Nanobody mutations at the surface of Spiroplasma TilS

A proline marked this site on the tRNA lysidine(34) synthetase TilS from Spiroplasma, sitting in a loop among helices that offered aromatic and polar side chains. The binder was a nanobody, and both chains are numbered sequentially.

Target: MDNKLLNRNEKYIIGVSGGPDSMFLLDNIYHNPELDINNFIVCLVNYQKRADSDHDEQIVLEYCKKQNIKIYVKKVTSADYDKYQTISHNFQNVARDIRYDFFLQISKKYHCHGVLIAHNLTDHIETYILQKQRNGIVEYYGLNQISYYHSHLLGSELKIIRMMLKITREEIIEYLFHNQINYAIDSTNILGIYNRNIIRNEIQQINLQDMLLEINQKIMRIKN

Starting nanobody: DVQLQASGGGSVQAGGSLRLSCVASQNISIFEGMGWYRQVPGSQRERVALIGENAIKYAGSVEGRFTISRDNAKNSIYLQMNNLKPEDSAVYYCRAQNVRAYWGQGTQVTVSS

Modelled complex:
Amino acid sequence: MDNKLLNRNEKYIIGVSGGPDSMFLLDNIYHNPELDINNFIVCLVNYQKRADSDHDEQIVLEYCKKQNIKIYVKKVTSADYDKYQTISHNFQNVARDIRYDFFLQISKKYHCHGVLIAHNLTDHIETYILQKQRNGIVEYYGLNQISYYHSHLLGSELKIIRMMLKITREEIIEYLFHNQINYAIDSTNILGIYNRNIIRNEIQQINLQDMLLEINQKIMRIKN
Amino acid sequence: DVQLQASGGGSVQAGGSLRLSCVASQNISIFEGMGWYRQVPGSQRERVALIGENAIKYAGSVEGRFTISRDNAKNSIYLQMNNLKPEDSAVYYCRAQNVRAYWGQGTQVTVSS
Repeated sequence: MDNKLLNRNEKYIIGVSGGPDSMFLLDNIYHNPELDINNFIVCLVNYQKRADSDHDEQIVLEYCKKQNIKIYVKKVTSADYDKYQTISHNFQNVARDIRYDFFLQISKKYHCHGVLIAHNLTDHIETYILQKQRNGIVEYYGLNQISYYHSHLLGSELKIIRMMLKITREEIIEYLFHNQINYAIDSTNILGIYNRNIIRNEIQQINLQDMLLEINQKIMRIKN
Repeated sequence: DVQLQASGGGSVQAGGSLRLSCVASQNISIFEGMGWYRQVPGSQRERVALIGENAIKYAGSVEGRFTISRDNAKNSIYLQMNNLKPEDSAVYYCRAQNVRAYWGQGTQVTVSS
């Protein structure tokens, strides 16, 4: 993981869904001697949209209890959805805005410097391919390591930090298996299948290292 | 493939000392961190001491009594355990981490009163 993105003297939120990527991020931070887990606050959003949503929450709660890690949980209500439907620019942003506004509230309470999000190399390449397919987009580089969420409701911003953009899904799953770390399997993956499956089939047929090199070469030309 | 070999366990009277060694099959400079963990039967493994390039961390129960060190030339880390107490009795495991995590086989430490 790219630990150089962190300042040792600052506090951070870890966005943890219970999925494999977020459990990998959390466990790596916990075991890293260069990082102090007491400078991190785990935040989980339970959207309560699926029968297994409470199971995902329990996976994370159990991990944090065993490791004595500070955690905050947001259980999203119908009132939350109603409120954000009038604030967010479109329906697909409602869930994202609920999540990041929760992170921003916790960040203000504890004076955090940002939030860690567990996007991996596959997510980076998927974003790059989607950007490449859009008409009128001239400059595209996949996911940024650093980006900012701007809250319409709270009138402030939250720094987003992606430390895992070079780490493969295979490396994540292998790590979780060897360390016997429980994680949630997202049963709704079937519903998001078409675009993700097409892109993932392209990725399986493409050398991920060659694609990452292409992205990095574009970035290096801009930085001089 | 990385292999870790832990050794130096044994039986000792309370107040005694032991030194644990963990030898890696590869250059240990490739790891983000290494450390020692311990486990008593029926409990989860607990962190004892961690060592990175720029940081050392100890569990509160062992601070001042245990010293972790590393020797890059020997691909090894060590745990010097002084003033041992019966509650230090456990199986001790070494761990090394980069993108993957590697565990050594344990070495038994038994401290009698």

All structures were computed, and every statement about binding is a prediction from those models, not a measurement.

At the start, the nanobody's CDR2 lay against target Pro33 and Glu34. Its framework reached target Tyr30, His31, Lys66 and Asn179, while CDR3 met Asp27, Asn28, His31, Glu171, Glu174 and Tyr175.

Candidate 1 combined Glu32Asp in CDR1, Lys57Arg in CDR2 and Arg100Lys in CDR3. Glu32 had hydrogen-bonded to the backbone of target Met1, Lys57 had packed against target Pro33, and Arg100 had formed a salt bridge with target Glu174. Introduced into the binder, these mutations improved the predicted affinity and were carried forward. Asp32 and Lys100 only grazed the target, but Arg57 packed against target Pro33 and Asp36, hydrogen-bonded to the proline's backbone and formed a salt bridge with the aspartate. Its guanidinium group, able to serve several partners, was the likeliest source of the gain, although it was never tested alone.

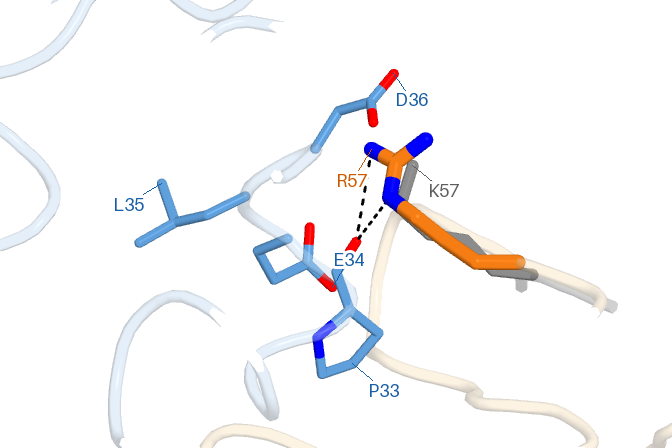
Lys57Arg beside target Pro33, Glu34, Leu35 and Asp36, with the old side chain gray, the new one orange and target residues blue. Each close-up shows one of several predicted models, with close polar atoms joined by dashes; the text goes by what most predictions agree on, which may be fewer bonds.

Candidate 2 carried Glu53Asp, Val99Leu and Tyr102His. Glu53 had bonded to target Glu34 through its backbone, Val99 had rested on target Glu171, and Tyr102 had no lasting contact. With these mutations, the modelled association seemed to deteriorate. Asp53 kept the backbone bond, Leu99 additionally reached target Ile167, and His102 still had no stable partner, so the contacts did not explain the decline.

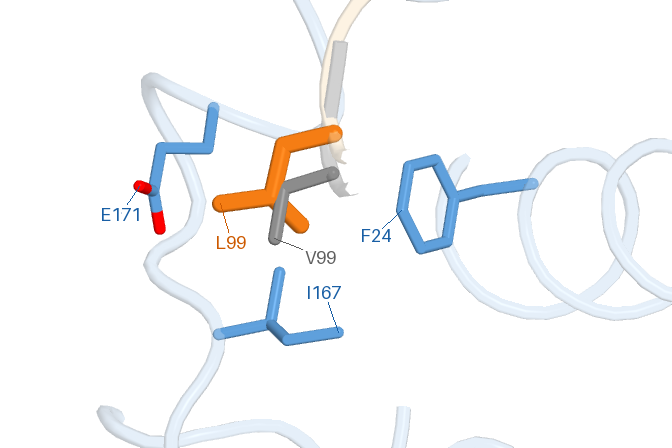
Val99Leu near target Phe24, Ile167 and Glu171.

Candidate 3 introduced Asp32Tyr, Leu50Lys and Lys100Tyr. Leu50 had packed against target His31 and Pro33, while the other two residues were peripheral. For this variant, we expected far weaker binding than for the best design so far. No reliable binding arrangement emerged. Putting a charge against the target's rings may have been costly, but the tyrosines could also have contributed.

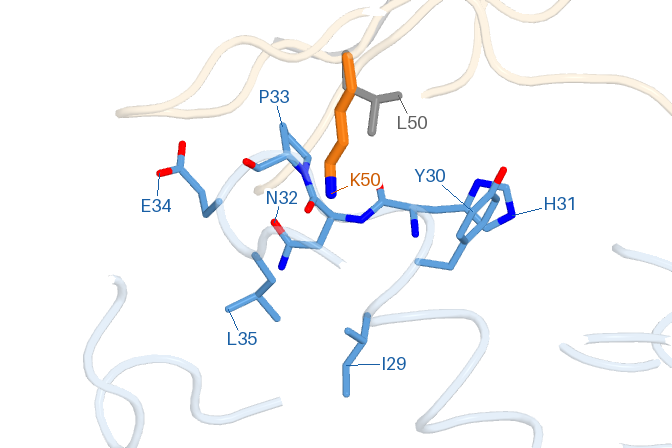
Leu50Lys laid onto the earlier design's pose, near target Tyr30, His31 and Pro33.

Candidate 4 paired Gly52Ser with Asn98Ile. Gly52 had skimmed target Pro33 and Glu34, and Asn98 had brushed target Asn28. Together, the mutations severely compromised the predicted affinity. The nanobody could not be placed with confidence. Glycine permits close approach and unusual backbone angles, so even serine may have disturbed CDR2, though Ile98 was not excluded.

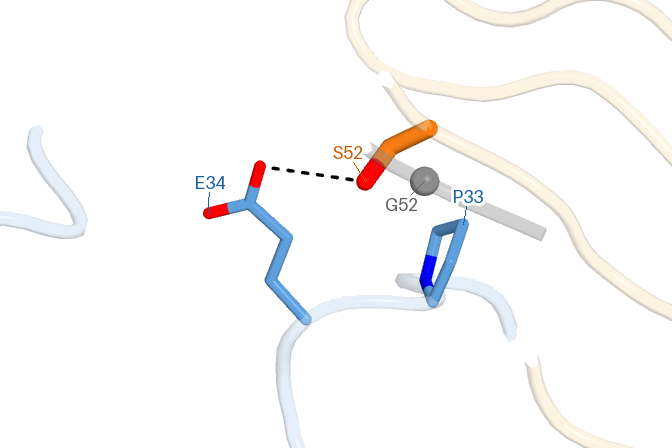
Gly52Ser beside target Pro33 and Glu34.

Candidate 5 combined Gly33Leu, Leu50Val and Arg95Tyr. The binder's Gly33 had lightly touched target Pro33, Leu50 had lain on target His31 and Pro33, and Arg95 had packed against His31 while hydrogen-bonding to target Tyr175. With these changes, the computed association seemed to deteriorate sharply. The pose became uncertain. Crowding at the glycine, shorter reach at position 50 and loss of the arginine were all plausible causes.

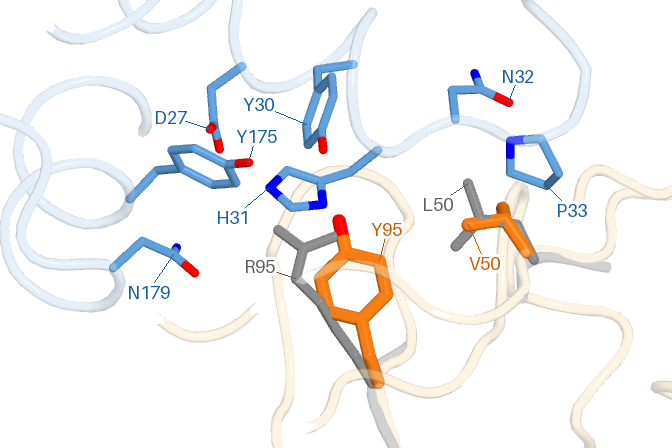
Leu50Val and Arg95Tyr laid onto the earlier design's pose, near target Asp27, His31, Pro33 and Tyr175.

Candidate 6 carried Asp32Asn and Ala101Val. Asp32 had hovered at the edge of the target loop, and Ala101 had rested on target Tyr175. We expected this variant to bind more weakly than the best design so far. Asn32 remained marginal and Val101 added packing against target Asn179, but the binder's Gln97 lost its hydrogen bond to the backbone of target Asn28. The branched valine may have nudged CDR3 aside.

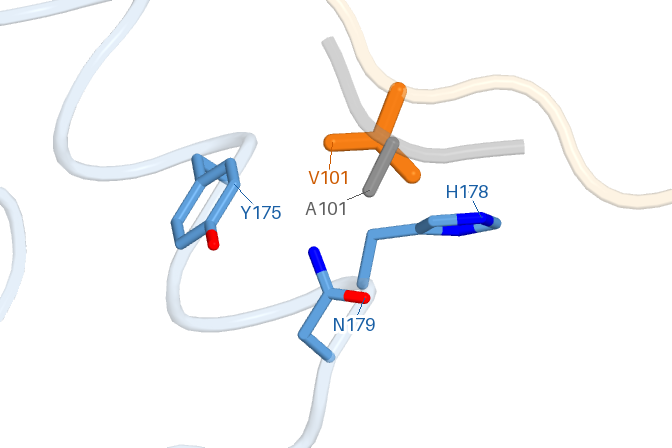
Ala101Val beside target Tyr175, His178 and Asn179.

Candidate 7 placed Ile51Val and Ala55Val in CDR2. Ile51 had scarcely reached target Pro33, whereas Ala55 had packed against target Glu34. In the binder, this pair greatly reduced the predicted affinity. Val51 stayed peripheral and Val55 packed against both target residues, but the binder's Asn54 lost its backbone bond to Glu34 and Leu50 left target His31. Extra bulk at position 55 perhaps shifted the loop.

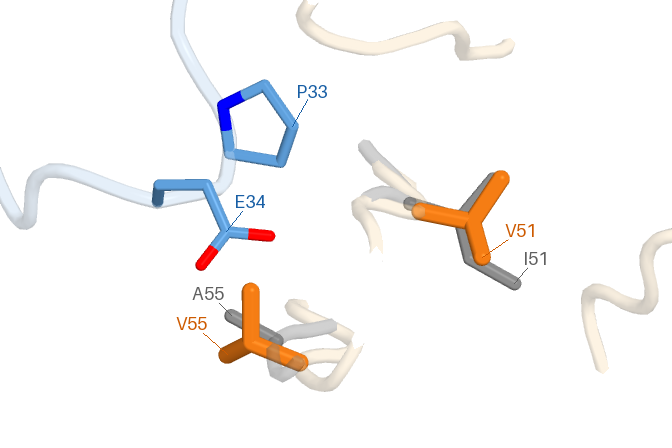
Ala55Val and Ile51Val near target Pro33 and Glu34.

Candidate 8 combined Asp32Tyr, Asn54Gln and Lys100Leu. Asn54 had made a backbone hydrogen bond to target Glu34, while Asp32 and Lys100 had only glancing contacts. With these mutations, the modelled association seemed to weaken. Tyr32 hydrogen-bonded to target Asn28, Gln54 added a bond to target Arg8, and Leu100 packed against target Glu174 and Tyr175. However, the binder lost the Arg57 salt bridge to target Asp36, the Gln44 bond to target Lys66 and Leu50's packing on target His31. Those losses may have outweighed the new contacts.

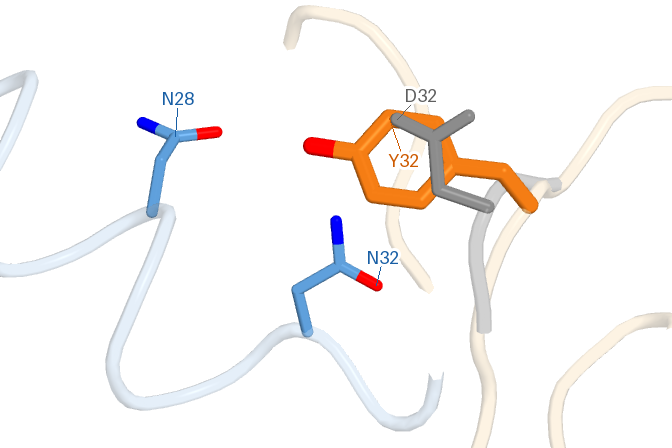
Asp32Tyr beside target Asn28 and Asn32.

Candidate 9 paired Asp32Arg with Tyr102Leu. Asp32 had grazed the target loop, and Tyr102 had no consistent partner. Here we expected much weaker binding than for the best design so far. Neither new side chain engaged appreciably. The binder's Lys100 gained a salt bridge to target Glu174, but Arg57 lost its bridge to target Asp36, Ala55 left target Glu34, and Gln97 lost its bond to the Asn28 backbone. The harm therefore looked indirect, perhaps through a shift in the nanobody's seating.

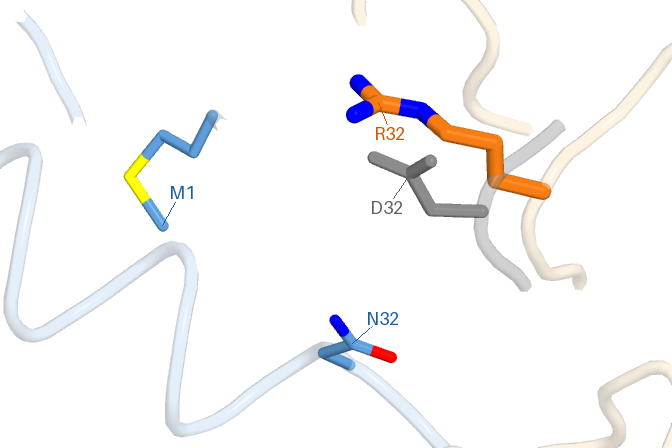
Asp32Arg near target Met1 and Asn32.

Candidate 10 carried Gly33Ser and Asn98Tyr, replacing residues that had just brushed target Pro33 and Asn28, respectively. Introduced together, they badly compromised the predicted affinity. No dependable pose was found. CDR1 may have needed its glycine, or CDR3 its asparagine, and this pairing could not distinguish the two.

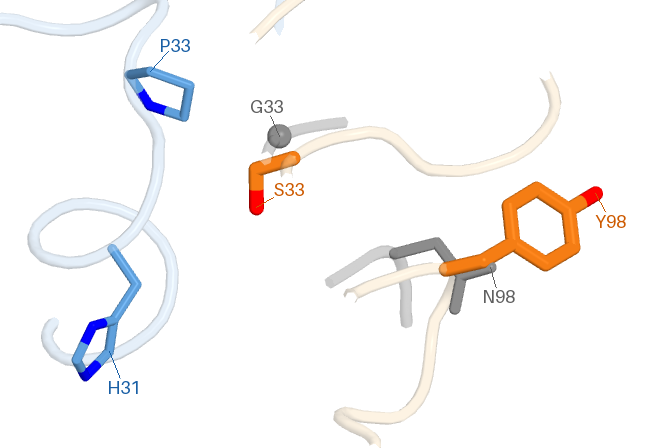
Gly33Ser and Asn98Tyr, shown with target His31 and Pro33.

Candidate 11 introduced Leu50Ile and Tyr58Leu in CDR2. Leu50 had packed against target His31 and Pro33, while Tyr58 had no persistent contact. With this pair, the computed association seemed to improve, and the variant became the best design so far. Ile50 kept only the Pro33 packing, and Leu58 remained unengaged. The contacts did not account for the gain, though either residue might have supported the shape of CDR2.

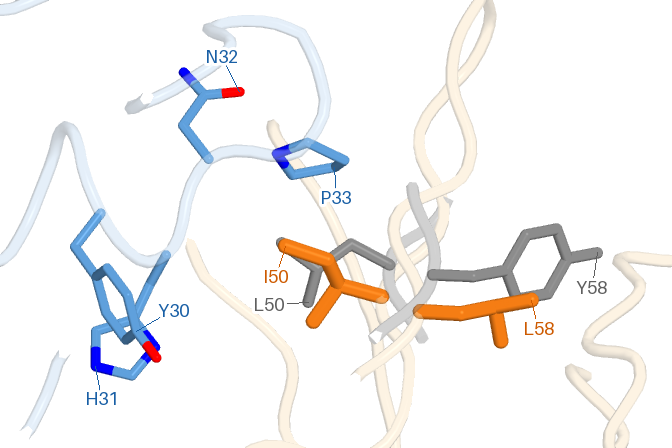
Leu50Ile and Tyr58Leu, shown with target Tyr30, His31, Asn32 and Pro33.

Candidate 12 combined Gly33Arg, Gly52Ile and Arg57Asn. Both glycines had skirted target Pro33, while Arg57 had gripped target Pro33 and Asp36 despite lying near the like-charged target Arg8. We expected this variant to bind far more weakly than the best design so far. Its placement was unresolved. Asparagine could not supply the salt bridge, and large side chains at the glycines probably added crowding.

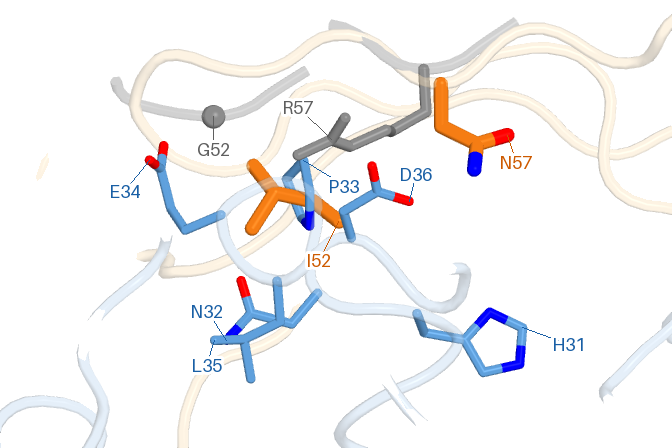
Arg57Asn and Gly52Ile laid onto the earlier design's pose, near target Pro33, Glu34 and Asp36.

Candidate 13 carried Gly52Tyr, Ala55Leu and Arg57Tyr. Gly52 had skimmed the target loop, Ala55 had rested on target Glu34, and Arg57 had held target Pro33 and Asp36. These mutations greatly lowered the predicted affinity. The model gave no trustworthy complex. Bulk at two small positions and loss of the positive charge could each have contributed.

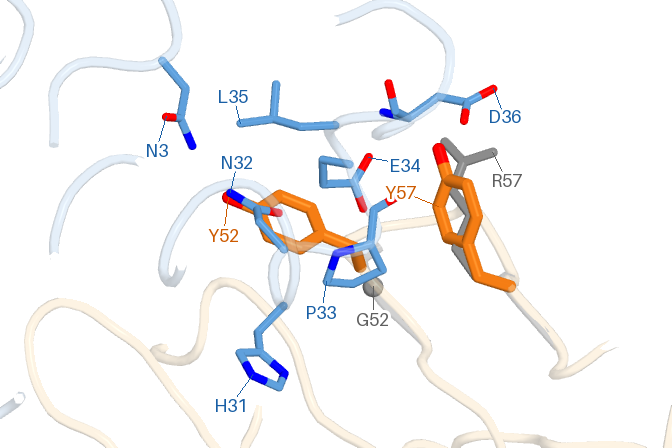
Arg57Tyr and Gly52Tyr laid onto the earlier design's pose, near target Pro33, Glu34 and Asp36.

Candidate 14 paired Asp32Glu with Gly52Pro. Both old residues had lightly touched target Pro33 and Glu34, with Asp32 also brushing target Asn3 and Asn32. With these changes, the modelled association seemed to deteriorate markedly. No convincing pose remained. Because the starting design had accommodated Glu32, suspicion fell on proline, which restricts the backbone where glycine frees it.

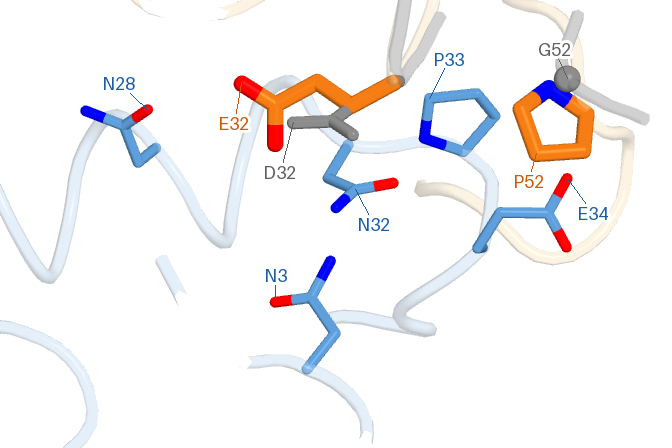
Asp32Glu and Gly52Pro laid onto the earlier design's pose, near target Asn3, Asn32, Pro33 and Glu34.

Candidate 15 combined Asp32Asn and Arg95Tyr. Asp32 had been peripheral, whereas Arg95 had linked target His31 and Tyr175. For this variant, we expected far weaker binding than for the best design so far. The nanobody found no well-defined position. Asn32 had been compatible with a pose in candidate 6, making Tyr95 the likelier cause, perhaps because a rigid ring could not reproduce arginine's flexible reach.

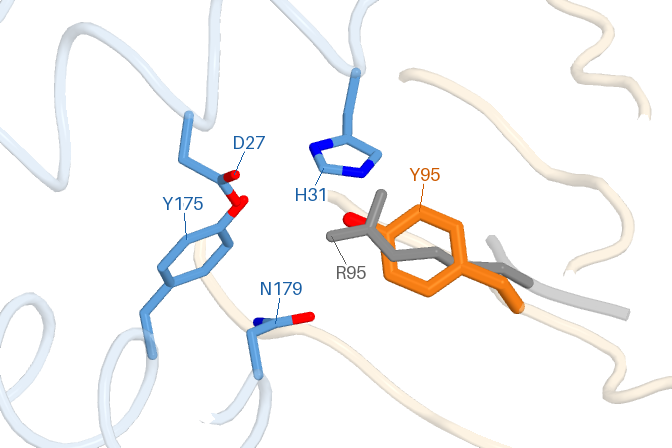
Arg95Tyr among target Asp27, His31, Tyr175 and Asn179.

The best design overall was candidate 11, carrying Glu32Asp, Leu50Ile, Lys57Arg, Tyr58Leu and Arg100Lys. Its interface was modelled with confidence, and it was predicted to bind far better than the start.

Final nanobody: DVQLQASGGGSVQAGGSLRLSCVASQNISIFDGMGWYRQVPGSQRERVAIIGENAIRLAGSVEGRFTISRDNAKNSIYLQMNNLKPEDSAVYYCRAQNVKAYWGQGTQVTVSS

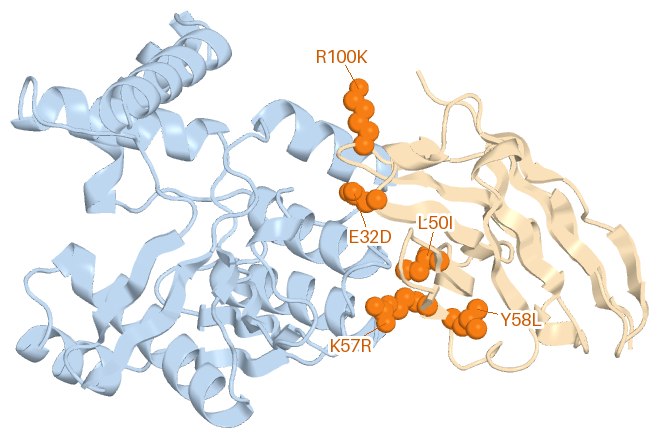
The whole final complex, with the target pale blue, the binder pale orange and side chains that differ from the start as orange spheres.

For this target, the predictions favored a close-fitting CDR2: aliphatic Ile50 on target Pro33, backbone bonds from positions 53 and 54 to target Glu34, a small Ala55, and positively charged Arg57 reaching target Asp36. In CDR3 they favored Arg95 between target His31 and Tyr175, polar Gln97 at Asn28, and compact Val99 and Ala101 on Glu171 and Tyr175. The framework, whose contacts here were never mutated, supplied aromatic Tyr37 and Trp103 at target His31 and Asn179, and polar Gln44 and Arg47 at Lys66 and Tyr30.

The predictions argued against replacing the binder's Gly33, Gly52, Arg57 or Arg95, enlarging Ala55, or putting a charge at position 50, although all such mutations came in combinations. Added contacts were no advantage in the models when the existing polar bonds to the target were lost.